# Mutating a minibinder against a pentapeptide repeat protein

The target is a pentapeptide repeat-containing protein from Oscillatoriales.

Target sequence: MNTGELLERYARGERDFSGLDLHQVNLAGAILWRANFADANLVKSNLKGTILIRADLSQVDLRGALLAKADLRLAKLSLADLRGADLSGADLRYTNLQGANLTGAFLHRADLTGADLSDTNLTDAVLTEAILSQVDLSKTIVQNVRLNPAIEAALEETTDYQTANFL

Starting binder: MIDPKILVKLYNYLEKINKEQGLTSKSFKKHVKKFLKSQGVTASDVEANKDDVQDLVDNKGFFPGVTGVTDDDIVDELESDDD

Predicted starting complex, target first:
Amino acid sequence: MNTGELLERYARGERDFSGLDLHQVNLAGAILWRANFADANLVKSNLKGTILIRADLSQVDLRGALLAKADLRLAKLSLADLRGADLSGADLRYTNLQGANLTGAFLHRADLTGADLSDTNLTDAVLTEAILSQVDLSKTIVQNVRLNPAIEAALEETTDYQTANFL
Amino acid sequence: MIDPKILVKLYNYLEKINKEQGLTSKSFKKHVKKFLKSQGVTASDVEANKDDVQDLVDNKGFFPGVTGVTDDDIVDELESDDD
């Protein structure tokens, strides 16, 4: 399915795009409120500035996808594969990222306020200038994560990340 | 279906108000009514598109002072007196 077909179906009221092969699709700047992409292949897709508020992206393959400045507020990304994805400046507030794989992802200046990062893998992720307010990292894999120096210092003071809090 | 552009703008409008003065369940409903009327969205449009409105009222703590508002409450508000 190409961009034009997808956007035409969405405009007619269709929301279910689950399980589709959409690798390398260009949806930059599209408005896809509540779109269901569960289990879809979005590998190396262009989703820059895409509006995905309340979208279902559970178990989606987003490896290497471009999501810079995407609006993902309240989206479901549980168990998503986001390895190497570019989420720089994305709005991820109150996103469900439970069990997602963000290994090597770029989250510079992303807003993760209130996101559920339980069982999320942030190994090698870049979170410089990310906002982590109301995020619990106690069940998150944070090995080799690049953070703001103050947050890194707070994490290093605990031998167990279960007590880390961000204001 | 309610135009997704309207719903995105409504979300941004409500967020601005919440940051500036906070939202209660009463003020949330009044602001939603004011905005939807300004966009030509009627009580009938909401009634026919409850799924679109349900996600708005189920804010999952995004607007912490807003609890217990239902899509029927929005329909009722849109049908109420103009002021």

All structures and binding effects described here are computed, and however plausible they seem, none has been measured.

## Helix 1

Trial 1 changes the binder's glutamate 15 to aspartate, which is predicted to improve binding. Both acids form salt bridges with the target's Arg73 and Arg93, and binder Tyr11 now also rests against target Ile53. The shorter side chain may hold the same charge in place with less flexibility. The Asp15 design becomes the reference.

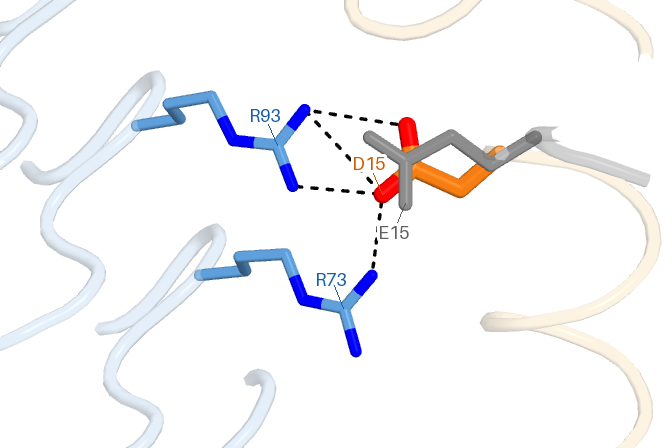
Glutamate 15 to aspartate beside target Arg73 and Arg93, with the old side chain in gray, the new one in orange and target residues in blue. Here and below, any dashes link polar atoms that lie close in one sampled model; the text follows the consensus of the predictions, so the two can differ.

Trial 2, valine 8 to arginine, is predicted to weaken binding greatly. Valine sits against the target's Ile51 and Ile53, whereas the arginine variant cannot be placed on the target with confidence. A long, charged side chain probably suits this hydrophobic patch poorly.

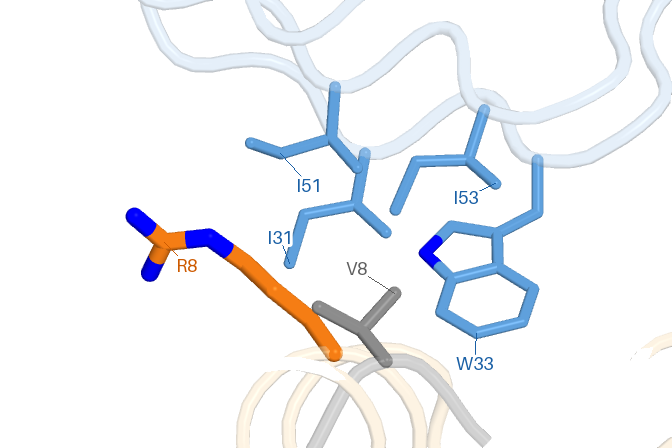
Valine 8 to arginine, with target Ile31, Trp33, Ile51 and Ile53.

In trial 3, leucine 7 to methionine is predicted to be beneficial. Either residue lies against the target's Trp33. Binder Asp52 now touches that ring too, while binder Tyr11 loses target Leu74. Flexible, sulfur-bearing methionine may fit the aromatic surface better than branched leucine. Met7 joins Asp15 in the reference.

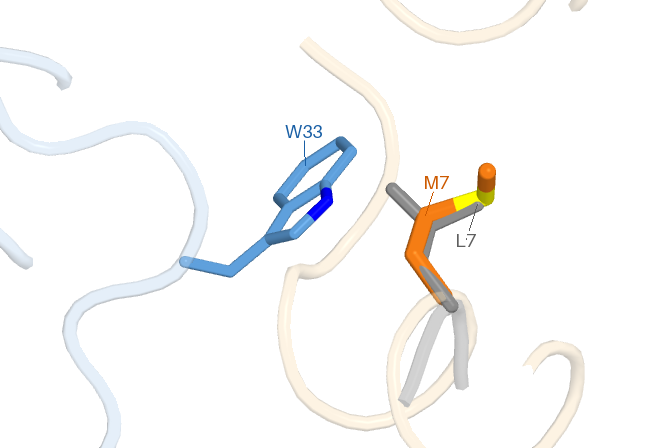
Leucine 7 to methionine, with target Trp33.

## Helix 1, helix 4 and the loops

Trial 4 combines lysine 5 to tyrosine with lysine 60 to arginine, and the result is inferior by the score. Tyr5 keeps the lysine's contact with target Ile31. In the loop, Arg60 gives up packing on target Leu74 and lies near target Arg54. Repulsion between the arginines could contribute, but this trial cannot separate the two mutations.

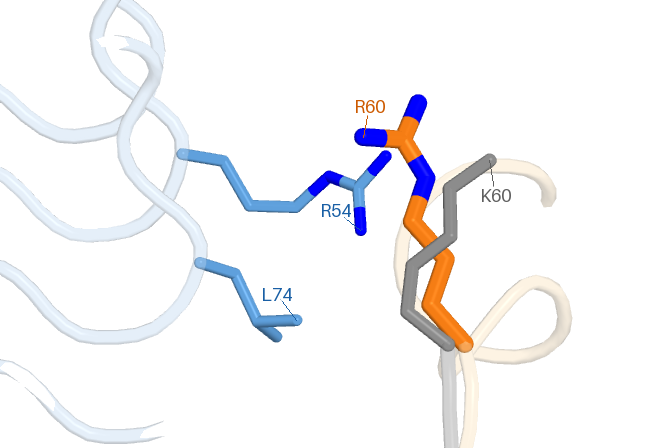
Lysine 60 to arginine, with target Arg54 and Leu74.

With asparagine 59 to leucine in trial 5, the binder is much less likely to bind, by the model. The loop asparagine only grazes target Arg54 and Leu74, while leucine reaches target Trp33. Binder Tyr11 gains packing and a hydrogen bond with target Arg73, and binder Asp58 packs against target Arg54. However, the binder's Met1, Pro4 and Val8 lose the target's Gly13, Trp33 and Ile51, respectively. The new contacts seem to come at the cost of how helix 1 is seated.

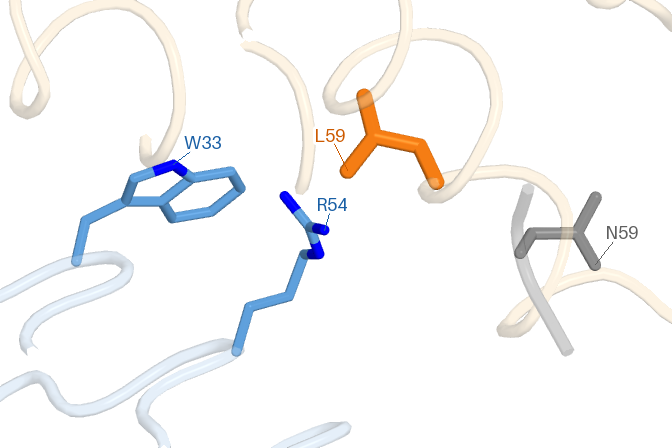
Asparagine 59 to leucine, with target Trp33 and Arg54.

Trial 6 takes asparagine 49 to leucine and is predicted to impair binding severely. Neither loop residue makes lasting contact with the target. Binder Tyr11 regains target Leu74 and binder Met1 loses target Arg15, which hardly explains so large an effect. Asparagine may help shape the binder's own loop.

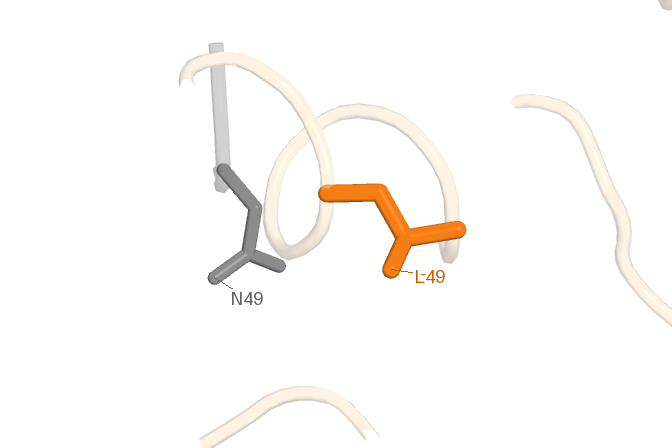
Asparagine 49 to leucine, with no target residue near enough to draw.

Aspartate 58 to serine, in trial 7, is predicted to be deleterious. The backbone hydrogen bond between this loop position and target Arg54 survives, and binder Tyr11 gains a hydrogen bond to the same arginine. Since no contact is lost, the cost may lie in removing negative charge near an arginine-rich surface.

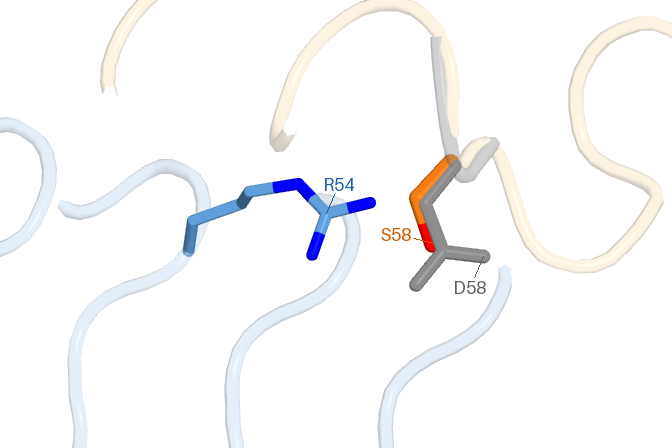
Aspartate 58 to serine, with target Arg54.

Trial 8 pairs methionine 1 to tyrosine with aspartate 52 to tryptophan, and is predicted to weaken binding. Met1 lies against target Gly13 and Arg15, but Tyr1 finds no stable partner. On helix 4, Trp52 touches target Trp33 and Arg34 but cannot keep the aspartate's salt bridge to Arg34. The binder's Pro4, Val8 and Asp55 also lose packing with the target's Trp33, Ile53 and Arg34, respectively. Either mutation could be responsible.

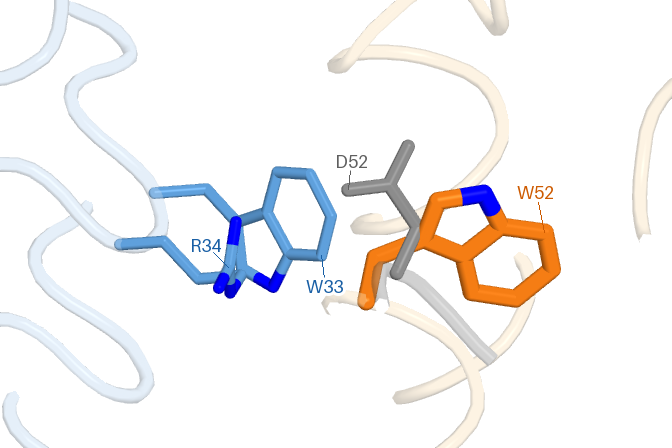
Aspartate 52 to tryptophan, with target Trp33 and Arg34.

In trial 9, valine 8 to leucine together with asparagine 59 to tyrosine is far inferior by the score. Leu8 keeps target Ile51 but loses Ile53. Tyr59 adds a hydrogen bond to target Arg73 and packs against Leu74. Meanwhile, binder Met1 leaves target Gly13 and Arg15, and binder Pro4 leaves target Tyr10. As in trial 5, gains at position 59 accompany losses at the binder's N-terminus, though here the cause is not isolated.

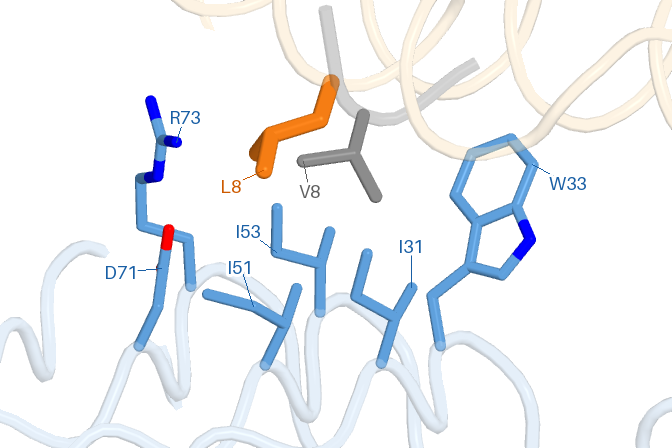
Valine 8 to leucine, with target Ile31, Trp33, Ile51, Ile53, Asp71 and Arg73.

Trial 10 makes two mutations, methionine 1 to glutamine and phenylalanine 62 to valine, which are predicted to impair binding sharply. Gln1 trades packing on target Gly13 and Arg15 for a hydrogen bond to Arg15. Phe62 spans the target's Arg73, Leu74, Arg93 and Tyr94, whereas valine reaches only Leu74 and Tyr94. Losing an aromatic face against the arginines is a plausible cost, but its share of the effect is unknown.

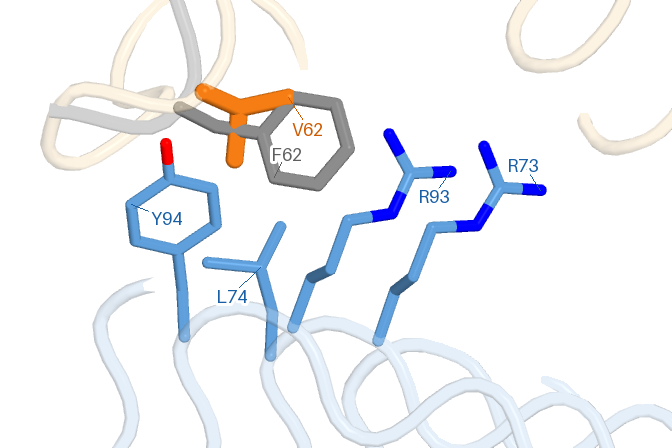
Phenylalanine 62 to valine, with target Arg73, Leu74, Arg93 and Tyr94.

Lysine 60 to methionine leaves the binder of trial 11 less likely to bind, by the model. Both side chains rest on target Leu74, so the contacts offer no explanation. Removing a positive charge near target Arg54 brings no predicted gain here.

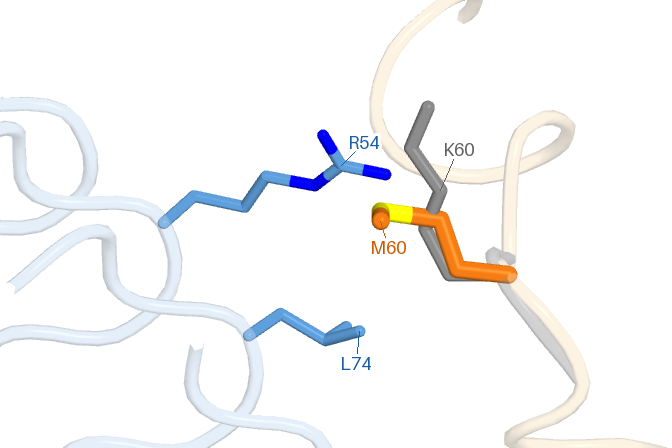
Lysine 60 to methionine, with target Arg54 and Leu74.

Trial 12, aspartate 15 to asparagine, is predicted to be strongly deleterious. Aspartate bridges target Arg73 and Arg93, and with its neutral counterpart the model finds no reliable arrangement of the complex. The two side chains are nearly the same size, which suggests that the negative charge is what matters.

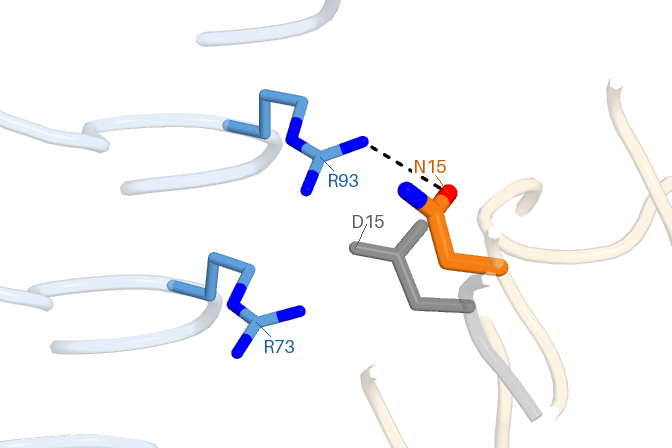
Aspartate 15 to asparagine, with target Arg73 and Arg93.

In trial 13, glycine 61 to arginine is predicted to weaken binding substantially. Glycine only brushes target Tyr94. Arginine packs against it, makes a backbone hydrogen bond with it, and also bonds to the backbone of target Gly114. Binder Asn59 gains a hydrogen bond to target Arg54, but binder Asp58 loses its backbone bond to that residue and binder Lys60 leaves target Leu74. The loop appears to rearrange, perhaps because its original shape relies on glycine's backbone freedom.

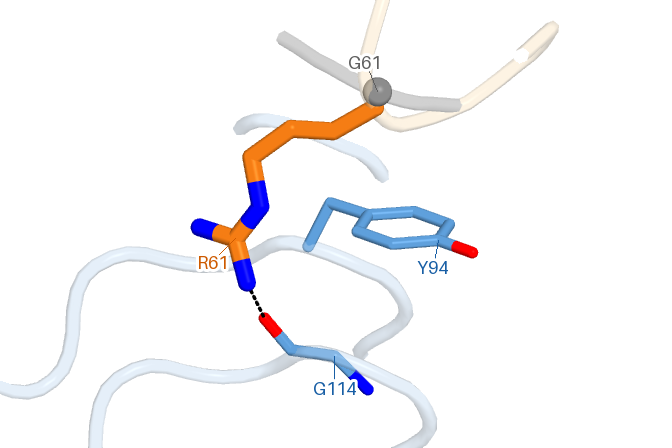
Glycine 61 to arginine, with target Tyr94 and Gly114.

## Helix 1 and the C-terminal loop

Trial 14 tests lysine 5 to tyrosine alone, and it is predicted to impair binding. Both residues touch target Ile31, so the contacts do not show why. This mutation could account for some or all of the decline in trial 4, leaving the effect of Arg60 uncertain.

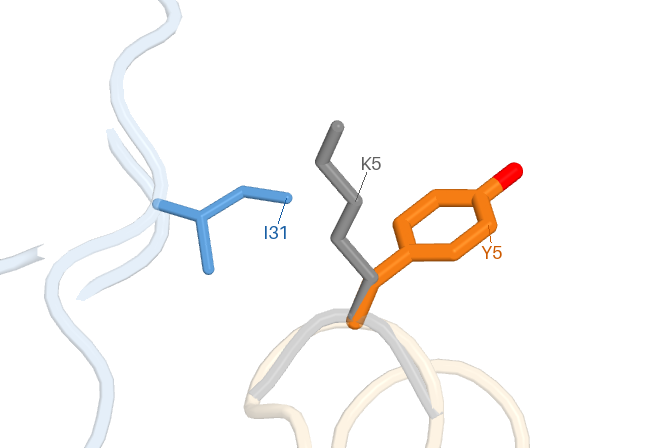
Lysine 5 to tyrosine, with target Ile31.

Valine 8 to tryptophan, in trial 15, is markedly inferior by the score. The large ring keeps target Ile51 and reaches Ile31, but loses Ile53. Taken with the arginine and leucine variants, this suggests a site that prefers a compact hydrophobic side chain.

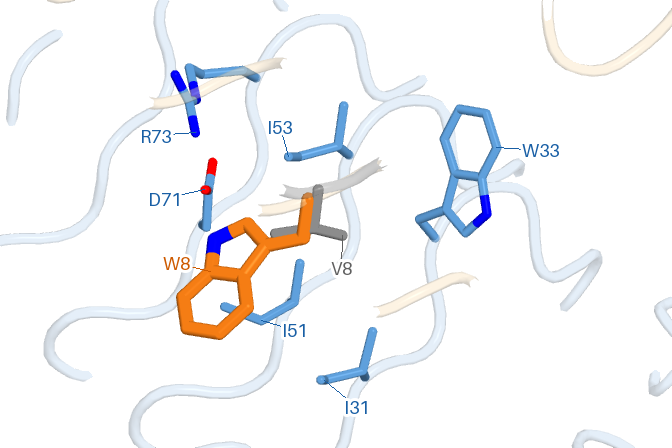
Valine 8 to tryptophan, with target Ile31, Trp33, Ile51, Ile53, Asp71 and Arg73.

Trial 16 joins tyrosine 11 to phenylalanine with threonine 67 to serine, and is predicted to strengthen binding. Phe11 retains the tyrosine's contacts with target Trp33 and Ile53 and adds Arg73 and Leu74. Binder Val8 gains target Trp33, while binder Pro4 and Asp52 lose it. Neither residue at loop position 67 steadily touches the target. Dropping the hydroxyl may let the ring settle more fully into a largely nonpolar site, although neither mutation is tested alone. Both enter the reference.

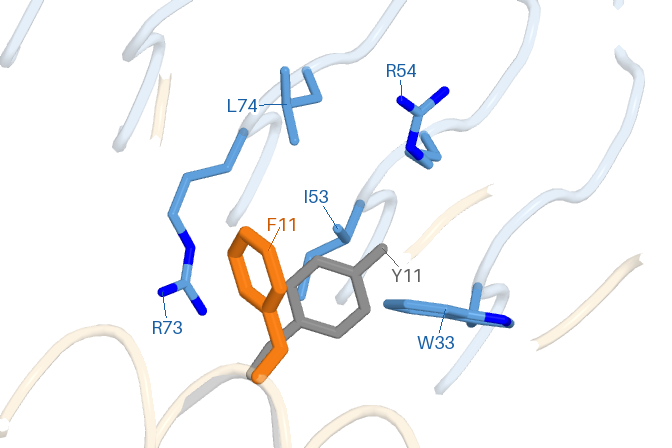
Tyrosine 11 to phenylalanine, with target Trp33, Ile53, Arg54, Arg73 and Leu74.

In trial 17, glycine 61 to proline is predicted to be deleterious. Proline packs against target Tyr94, which glycine scarcely reaches. As with arginine, the extra contact does not pay off, consistent with a loop that needs glycine's flexibility.

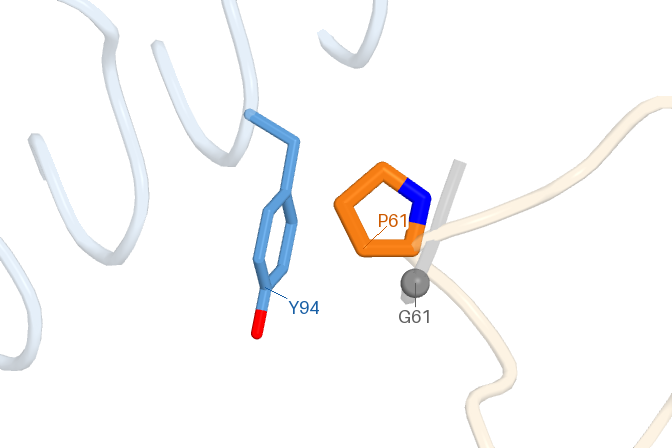
Glycine 61 to proline, with target Tyr94.

## The whole interface

The best design is the reference from trial 16, carrying Met7, Phe11, Asp15 and Ser67. It is far superior to the starting binder by the score, and its interface is modelled with confidence.

Final binder: MIDPKIMVKLFNYLDKINKEQGLTSKSFKKHVKKFLKSQGVTASDVEANKDDVQDLVDNKGFFPGVSGVTDDDIVDELESDDD

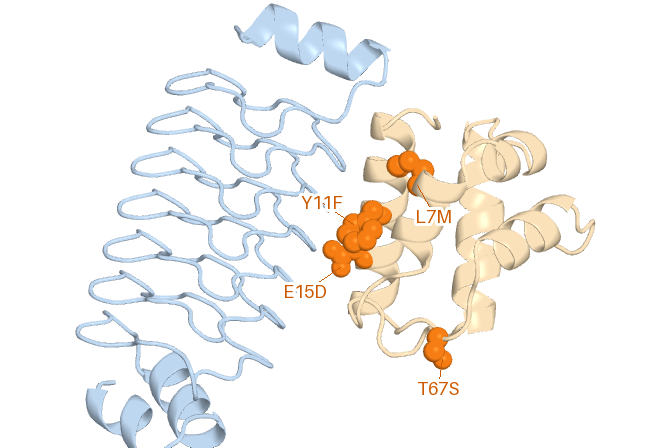
The final complex, with the target in pale blue, the binder in pale orange and the side chains that differ from the start as orange spheres.

The predictions favor a binder that covers the target's hydrophobic patch and meets the surrounding arginines with acids. On helix 1, they favor methionine at 7 against target Trp33, compact valine at 8 against Trp33, Ile51 and Ile53, and probably phenylalanine at 11 across Trp33, Ile53, Arg73 and Leu74. Binder Met1 and Pro4 extend the interface to the target's Gly13, Arg15 and Tyr10.

Position 15 is predicted to need a negative charge between target Arg73 and Arg93, preferably aspartate. Binder Asp52 and Asp55 pair with target Arg34, while binder Asp55 and Asp58 engage target Arg54. Binder Phe62 lies across target Arg73, Leu74, Arg93 and Tyr94, though the case for keeping it and Asp52 rests on paired mutations.

The predictions disfavor larger residues at binder position 8, neutralizing Asp15 or Asp58, tyrosine at 5, methionine at 60, leucine at 49 or 59, and replacing Gly61. In the loop from 59 to 61, added contacts repeatedly accompany weaker predicted binding, so preserving its shape appears to matter more than enlarging its side chains.